Stepwise changes to a nanobody against a halobacterial flavin-nucleotide-binding protein

Our target is a flavin-nucleotide-binding protein from Halobacteria, or possibly one domain of it: MDRVEFVYTLGMSEAEVETHLERVETGVLSLASDDDAYAIPVAHHYEDGSLYVRLSTDGSSTKLSYLEETETACLTLYDVDVSGDSWSVVVTGPLRQLSDSEREAFDAAAVNESFLELRVFDEDIEAIDLEIYELEIETIAGRKTGA

Our starting binder is a nanobody of 126 residues: QVQLVESGGGLVQAGGSLRLSCAASGLTEIIITAAWFRRAPGKEREFVAAIVSILGRTYYADSVKGRFTISRDHAKNTVSLQMNSLRPEDTAVYYCAAALEFDLHRFTSPNFYDYWGQGTRVTVSA

Predicted starting complex, target first:
Amino acid sequence: MDRVEFVYTLGMSEAEVETHLERVETGVLSLASDDDAYAIPVAHHYEDGSLYVRLSTDGSSTKLSYLEETETACLTLYDVDVSGDSWSVVVTGPLRQLSDSEREAFDAAAVNESFLELRVFDEDIEAIDLEIYELEIETIAGRKTGA
Amino acid sequence: QVQLVESGGGLVQAGGSLRLSCAASGLTEIIITAAWFRRAPGKEREFVAAIVSILGRTYYADSVKGRFTISRDHAKNTVSLQMNSLRPEDTAVYYCAAALEFDLHRFTSPNFYDYWGQGTRVTVSA
């Protein structure tokens, strides 16, 4: 058997994709401006076919520029265990900042409390300008190693 | 391998109804987007309807909106197309198709889909 011909990734079940979106609360959000990429770790929330990310916009002109200029963002969730088994879920679409009234409805439903309080790499959880964006899903795919 | 088998085609009078069914079987391949396409004689396959259950979304070609309903039965691992108010121009071979992903800009293209059934004929008489 030629080891080079092994396929190590498989499609992921619909139920598995949904489970990862619901239970894995951190991911990498990739943004783009003029063919330049910028990626940041984020907390996310998935509910009923809608995907939200919580971002700090305080103090970072680079992040703000990419948020304004990105037409299609990409959220990647993934994990690799100690045995080398892995999975990923990749979602793309435009980011839309929630309006004040939408954010108030979001808070009243206690969804903001379900966001994981994360100290994710370069974000300070104490930042005073946390904003919520919807990633309006245009593509979604899941992959995993061996079942 | 994933195999798709359509059933439910036949001859029906204009104004009538038919329900098509697509049974998915095979290994562990997983379907994110399921769709129906159709091909009238002398024409290319055209998009009819799609369902993306994980996102709670369904999509329809303009020519069938309000008359056709796509649905998925997870317990039976089937995808169905309820066709009401049928017209002679709905006469075609109907194909079930499946993809392992969803793409809002490509799901109406036959080239987006990795798996296809062999088709079931629907004939609508005047």
């Amino acid at each position: 058997m030629d080891r080079v011909e092994f396929v190590y990734t498989l499609g992921m079940s619909e139920a598995e994709v949904e489970t990862h979106l619901e239970r894995v609360e951190t991911g990498v959000l990739s943004l783009a401006s003029d063919d330049d990429a910028y990626a940041i770790p984020v907390a996310h929330h998935y509910e009923d076919g809608s995907l939200y990310v919580r971002l700090s916009t305080d103090g970072s002109s680079t992040k703000l520029s990419y948020l304004e200029e990105t037409e299609t963002a990409c959220l990647t969730l993934y994990d690799v265990d100690v045995s080398g088994d892995s999975w990923s879920v990749v979602v793309t679409g435009p980011l839309r900042q929630l309006s004040d009234s939408e954010r108030e409805a979001f808070d009243a439903a206690a969804v903001n409390e379900s966001f994981l309080e994360l100290r994710v790499f370069d974000e300070d959880i104490e930042a005073i300008d946390l904003e919520i964006y919807e990633l309006e899903i245009e593509t979604i795919a899941g992959r995993k190693t061996g079942a | 391998q994933v195999q798709l088998v359509e059933s439910g085609g036949g001859l029906v009078q204009a104004g009538g109804s038919l329900r098509l069914s697509c049974a998915a079987s095979g290994l562990t391949e997983i379907i994110i987007t399921a769709a129906w396409f159709r091909r009238a004689p002398g024409k290319e396959r055209e998009f009819v309807a799609a369902i993306v259950s994980i996102l709670g979304r369904t999509y329809y070609a303009d020519s069938v909106k309000g008359r056709f309903t796509i649905s998925r039965d997870h317990a039976k691992n089937t995808v169905s197309l309820q066709m009401n108010s049928l017209r002679p121009e709905d006469t075609a071979v109907y194909y079930c198709a499946a993809a392992l992903e969803f793409d809002l800009h490509r799901f109406t293209s036959p080239n987006f889909y990795d798996y296809w059934g062999q088709g079931t004929r629907v004939t609508v008489s005047a």

Numbering runs sequentially along each chain and follows no antibody scheme. Every structure and binding effect here is computed, and none is measured.

Let's begin with the site. On one side, the target offers a loop, G11 to S13, leading into a helix that carries E14, V17 and E18. The binder's CDR1 rests here through I30 and I32, its CDR2 places I54 against the helix, and its framework residue R72 forms a salt bridge with target E14. On the other side is a target strand beginning at E138. CDR3 runs along it, with binder F102 and L104 hydrogen bonding, backbone to backbone, to target I140 and E138 respectively.

At each step, a script makes one or more replacements in the best design so far, which we call the parent.

1. We start in CDR3 with F102->L. The phenylalanine lies against target E138 and I140, besides making its backbone bond to I140. The variant scores below the parent, and it cannot be placed on the target with confidence. The ring may help seat the loop in this particular sequence, although we have no contacts to check that against. We keep F102.

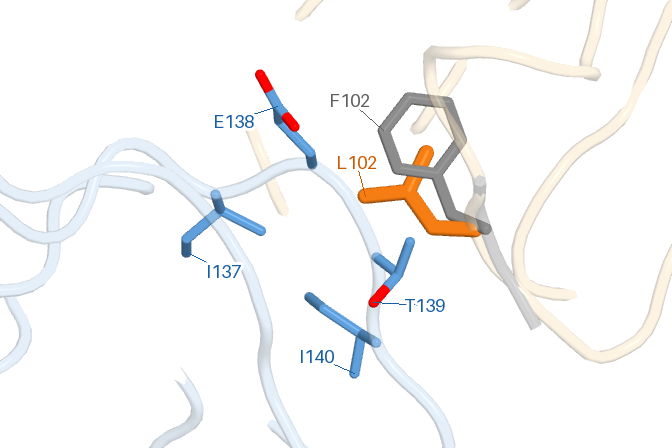
F102->L beside target I137 to I140, with the old side chain in gray, the new one in orange and target residues in blue. Throughout, dashed lines are the polar contacts of just the one model drawn; the text goes by what most predictions agree on, which may be fewer bonds.

2. Next is N111->D, at a CDR3 asparagine that makes no lasting contact with the target. The ranking is essentially unchanged. The aspartate finds no steady partner either, so its charge is probably too far from the target to matter. The parent stays.

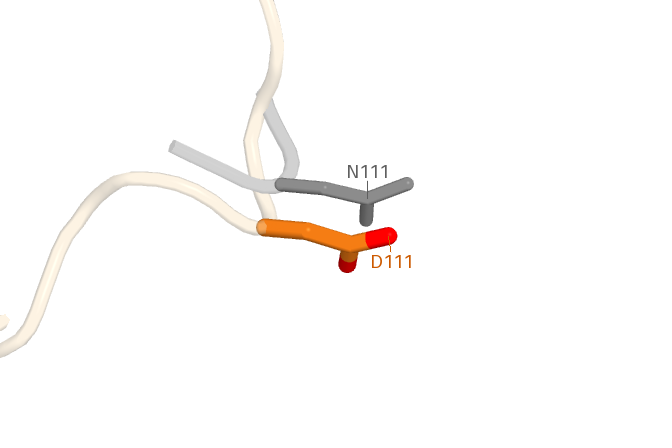
N111->D, with no target residue near enough to draw.

3. Now consider F102->I, again replacing the ring that touches target E138 and I140. The predicted effect is negative, and no reliable binding arrangement emerges. Neither leucine nor isoleucine stands in for phenylalanine in the starting loop, which suggests that hydrophobic character alone is not enough in that setting.

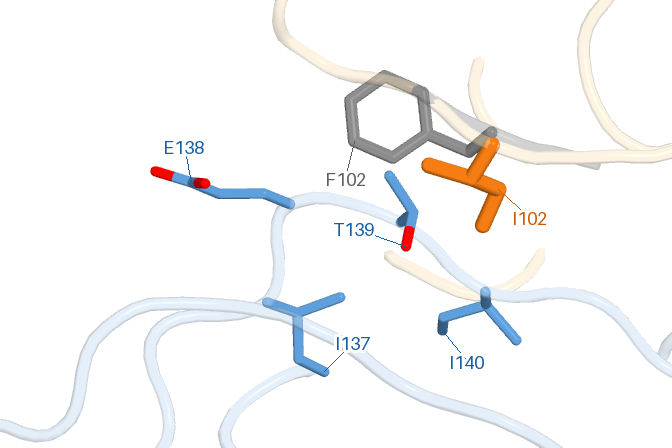
F102->I beside target I137, E138, T139 and I140.

4. Further along CDR3, H105->N replaces a histidine that hydrogen bonds to target E138. This design ranks lower than the parent, and its position on the target is uncertain. Asparagine can also donate a hydrogen bond, but it is shorter, so it may lack the reach or shape to meet that glutamate.

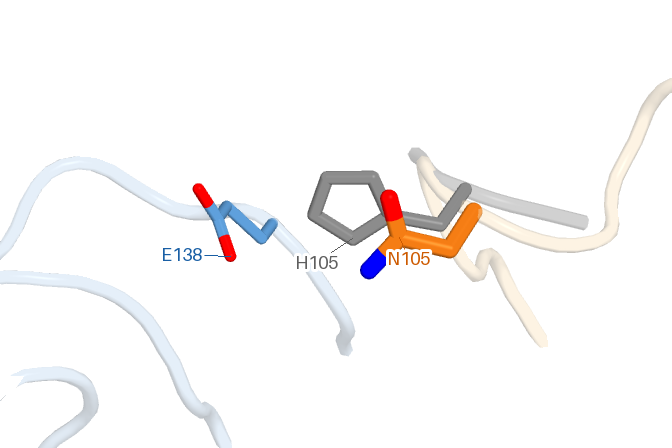
H105->N next to target E138.

5. With H105->P, the same partner of target E138 becomes a proline. We get a predicted loss, again without a dependable model of the complex. Proline donates no hydrogen bond and restricts the backbone. Taken with the asparagine result, this suggests that the histidine's contact is worth having.

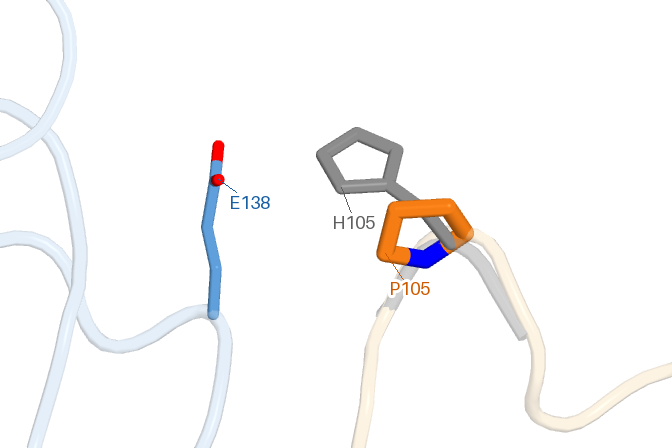
H105->P near target E138, with the variant laid onto the parent's pose.

6. This step combines S53->H, I54->P and H105->V. In the parent, S53 only grazes target E14. I54 rests on target E14, V17 and E18, while its backbone hydrogen bonds to E14 and Y46, and H105 bonds to target E138. The combination scores below the parent and has no clear placement. It may disturb both the helix and strand sides of the interface, but we cannot blame any one replacement.

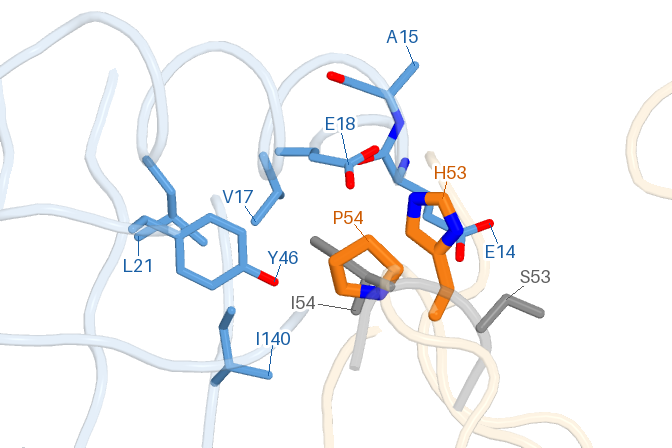
I54->P and S53->H laid onto the parent's pose, near target residues including E14, V17, E18 and Y46.

7. Here we take E101->D, F102->L and F107->L together, all in CDR3. E101 touches target A141, F102 touches target E138 and I140, and F107 has no regular contact. The result is a predicted gain, and this design becomes the parent. D101 stays against target A141 and adds a salt bridge to R143. L102 keeps the backbone bond to target I140 and lies against T139 and I140. In CDR2, I54 now reaches target I140 but loses its bond to Y46, and binder R57 loses its bond to the backbone of target I137. Notice that F102->L alone ranks lower in step 1, so its companions make a difference. The salt bridge is a plausible reason, but nothing separates E101->D from F107->L.

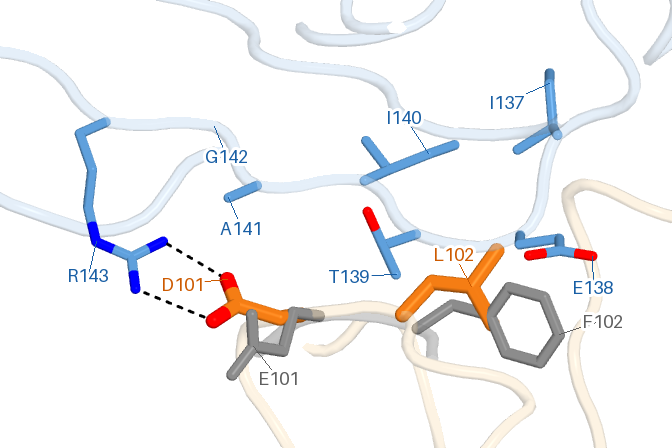
F102->L and E101->D along target I137 to R143.

8. On this parent we try L102->T. The leucine contacts target T139 and I140 and pairs with the backbone of I140. The variant ranks far lower, and where it sits cannot be settled. Threonine generally suits strand pairing, but it brings a hydroxyl to a spot beside the target's nonpolar I140, which may be costly.

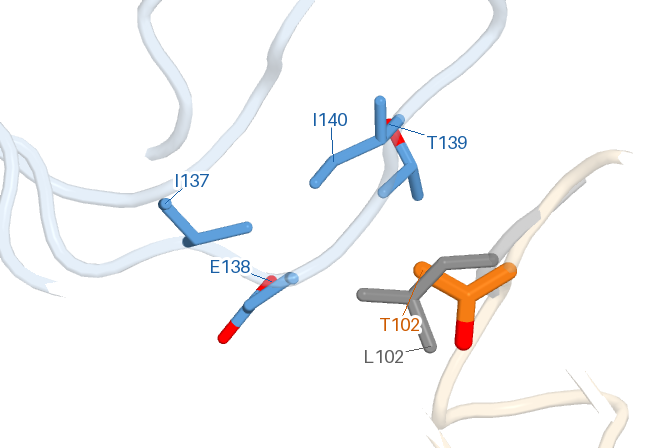
L102->T laid onto the parent's pose, beside target I137 to I140.

9. Next come S53->K, I54->L and D101->Y. S53 brushes target E14, I54 bonds to E14 and fits against E14, V17, E18 and I140, and D101 touches target A141 and pairs with R143. The predicted loss is large, with no trustworthy complex to inspect. Tyrosine cannot make the salt bridge, and the CDR2 replacements may fit the helix poorly, but their separate shares are unknown.

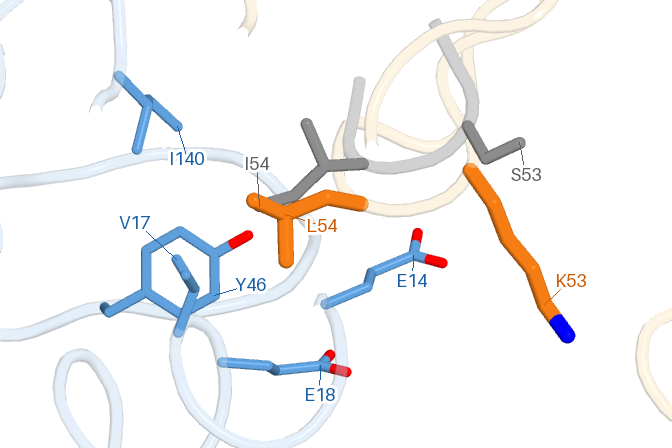
I54->L and S53->K near target E14, V17, E18, Y46 and I140.

10. We move to CDR1 for T28->A, where the threonine has no consistent contact with the target. This design scores above the parent, so we carry A28 forward. The alanine makes no steady contact either, and elsewhere the backbone bond from binder I54 to target E14 disappears. The contacts do not explain this gain.

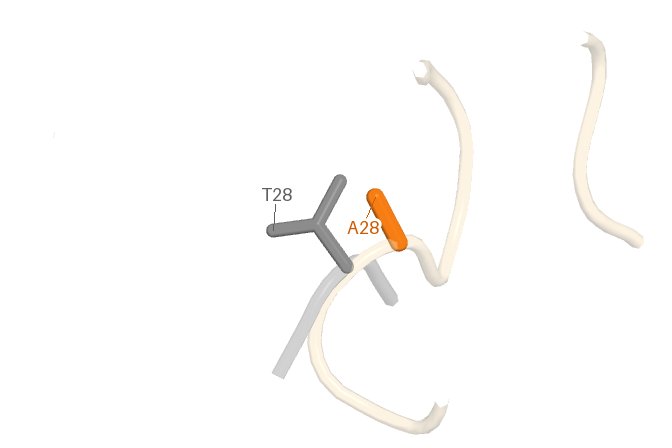
T28->A, with no target residue close enough to appear.

11. Back in CDR3, L100->I changes a leucine that leans on target R143. The predicted effect is positive, and I100 joins the parent. The isoleucine still touches target R143, while the binder's framework residue H74 gains a hydrogen bond to target E14. Branching close to the backbone favors an extended chain, so perhaps isoleucine steadies CDR3 and adjusts how the whole nanobody sits.

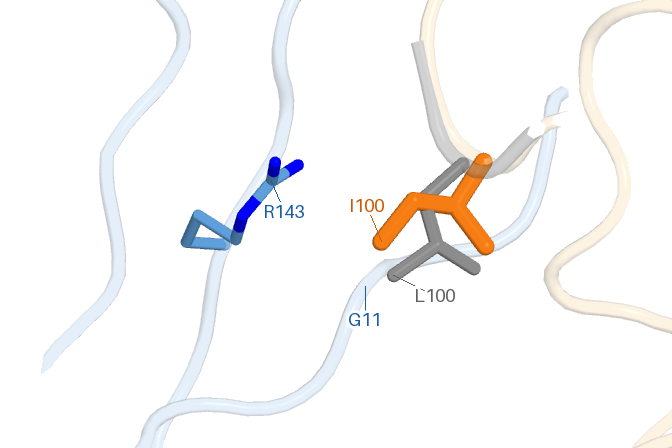
L100->I with target G11 and R143.

12. Now take L102->S. In this parent, the leucine touches target I140 and shares a backbone hydrogen bond with it. The variant scores far below the parent. Serine keeps both interactions, so no missing contact accounts for the drop. As with threonine, we may infer that a polar hydroxyl is poorly accommodated next to target I140.

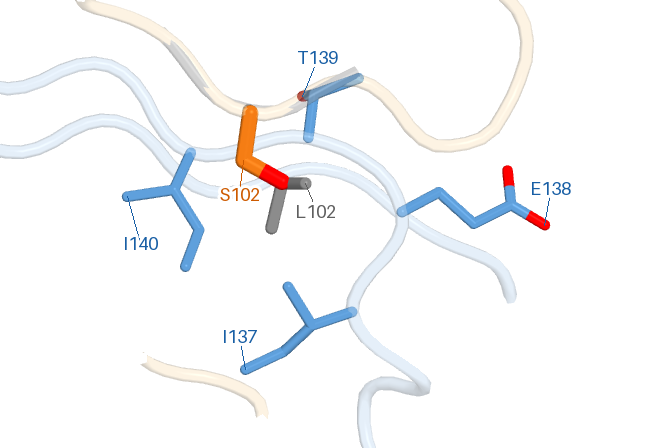
L102->S alongside target I137 to I140.

13. This step brings together D101->E, L102->Y and H105->P. The old residues engage target A141 and R143, I140, and E138, respectively. The predicted effect is strongly negative. Yet E101 keeps the salt bridge, and Y102 keeps the backbone bond while spreading over target I137 to I140. CDR2 gains hydrogen bonds to target E14 and I137, and its L55 takes over from I54 against target I140. P105, however, hardly reaches target E138. Losing the histidine is a likely contributor, given step 5, though the other replacements may share the cost.

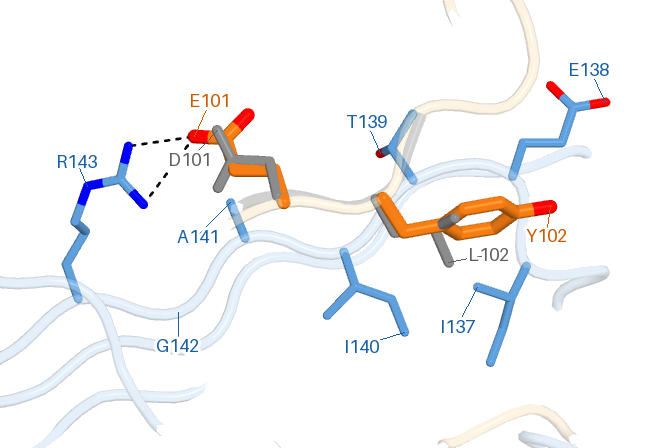
L102->Y and D101->E beside target I137 to R143.

14. At the same positions we try D101->K, L102->F and H105->P, replacing the partners of target R143, I140 and E138. This design ranks far lower than the parent. F102 covers target I137 to I140, and new contacts appear elsewhere, including a backbone bond from binder E29 to target E14. But K101 puts a positive charge near target R143, binder I100 loses touch with that arginine, and P105 only skims target E138. Charge repulsion and the missing histidine plausibly outweigh the added contacts.

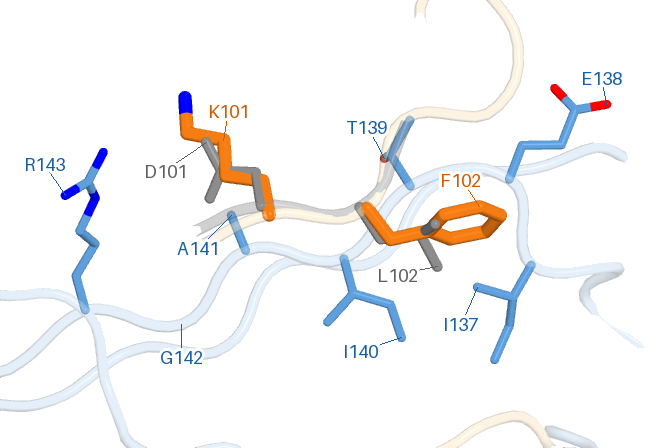
L102->F and D101->K beside target I137 to R143.

15. With L102->A, the side chain lying against target I140 shrinks to a methyl group. The variant comes out about level with the parent, and we retain L102. Alanine preserves both the backbone bond and the contact with I140. So bulk appears dispensable in this parent, and the losses with serine and threonine more likely reflect polarity than small size.

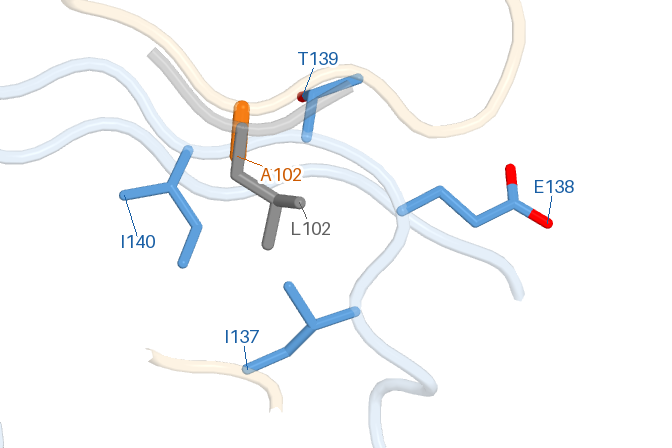
L102->A next to target I137 to I140.

16. In CDR1, I32->V shortens a side chain that rests on target E14. The outcome is a predicted loss, so I32 stays. Valine still touches E14, and the contacts alone show no cause. With one carbon fewer, it may simply fit less snugly.

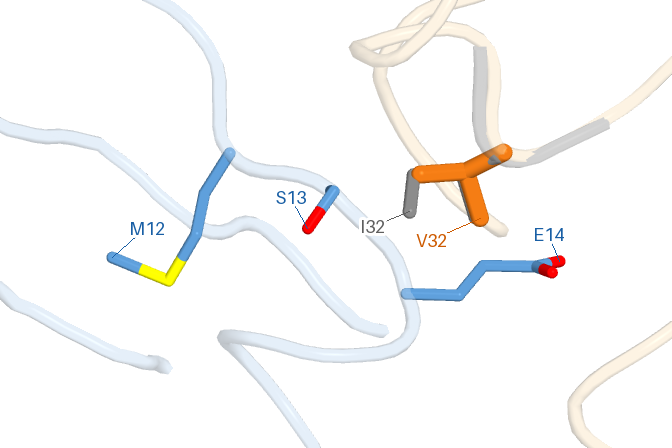
I32->V near target M12, S13 and E14.

The best design overall is the one from step 11. It carries T28->A, L100->I, E101->D, F102->L and F107->L, ranks far higher than the start, and has a confidently predicted interface.

Here is its sequence: QVQLVESGGGLVQAGGSLRLSCAASGLAEIIITAAWFRRAPGKEREFVAAIVSILGRTYYADSVKGRFTISRDHAKNTVSLQMNSLRPEDTAVYYCAAAIDLDLHRLTSPNFYDYWGQGTRVTVSA

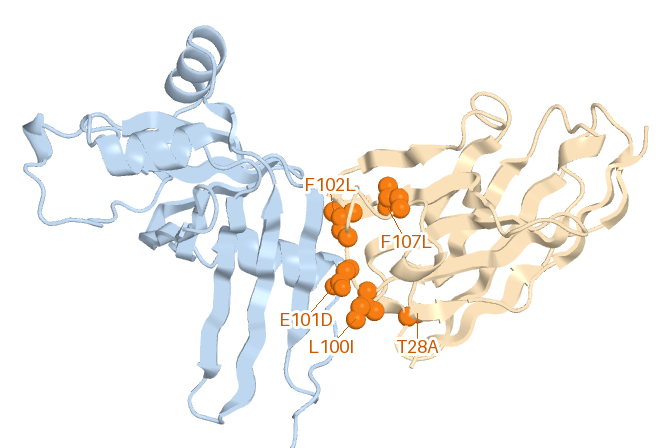
The whole final complex, with the target in pale blue, the binder in pale orange and the side chains that differ from the start as orange spheres.

So what does this target want from a binder? Along its strand, the predictions favor a CDR3 whose backbone pairs with target I140 and E138 through positions 102 and 104. They prefer isoleucine to leucine at 100, against target R143, and histidine at 105, bonded to target E138. They also appear to favor an aspartate at 101 facing R143, though that replacement is never tested alone. At 102, a nonpolar leucine or alanine serves in the improved design, whereas the starting loop prefers phenylalanine to leucine or isoleucine.

Around the target's helix and neighboring loops, the favored design keeps hydrophobic side chains at binder positions 30, 32, 54 and 55, with isoleucine preferred to valine at 32. Framework residues R72 and H74 supply polar partners for target E14. Alanine at binder position 28 is favored too, for no reason the contacts reveal.

The predictions argue against serine or threonine at 102, against giving up H105, and probably against a positive charge at 101. They also show that a design can touch more of the target and still rank far lower, so each replacement has to be judged in the sequence around it.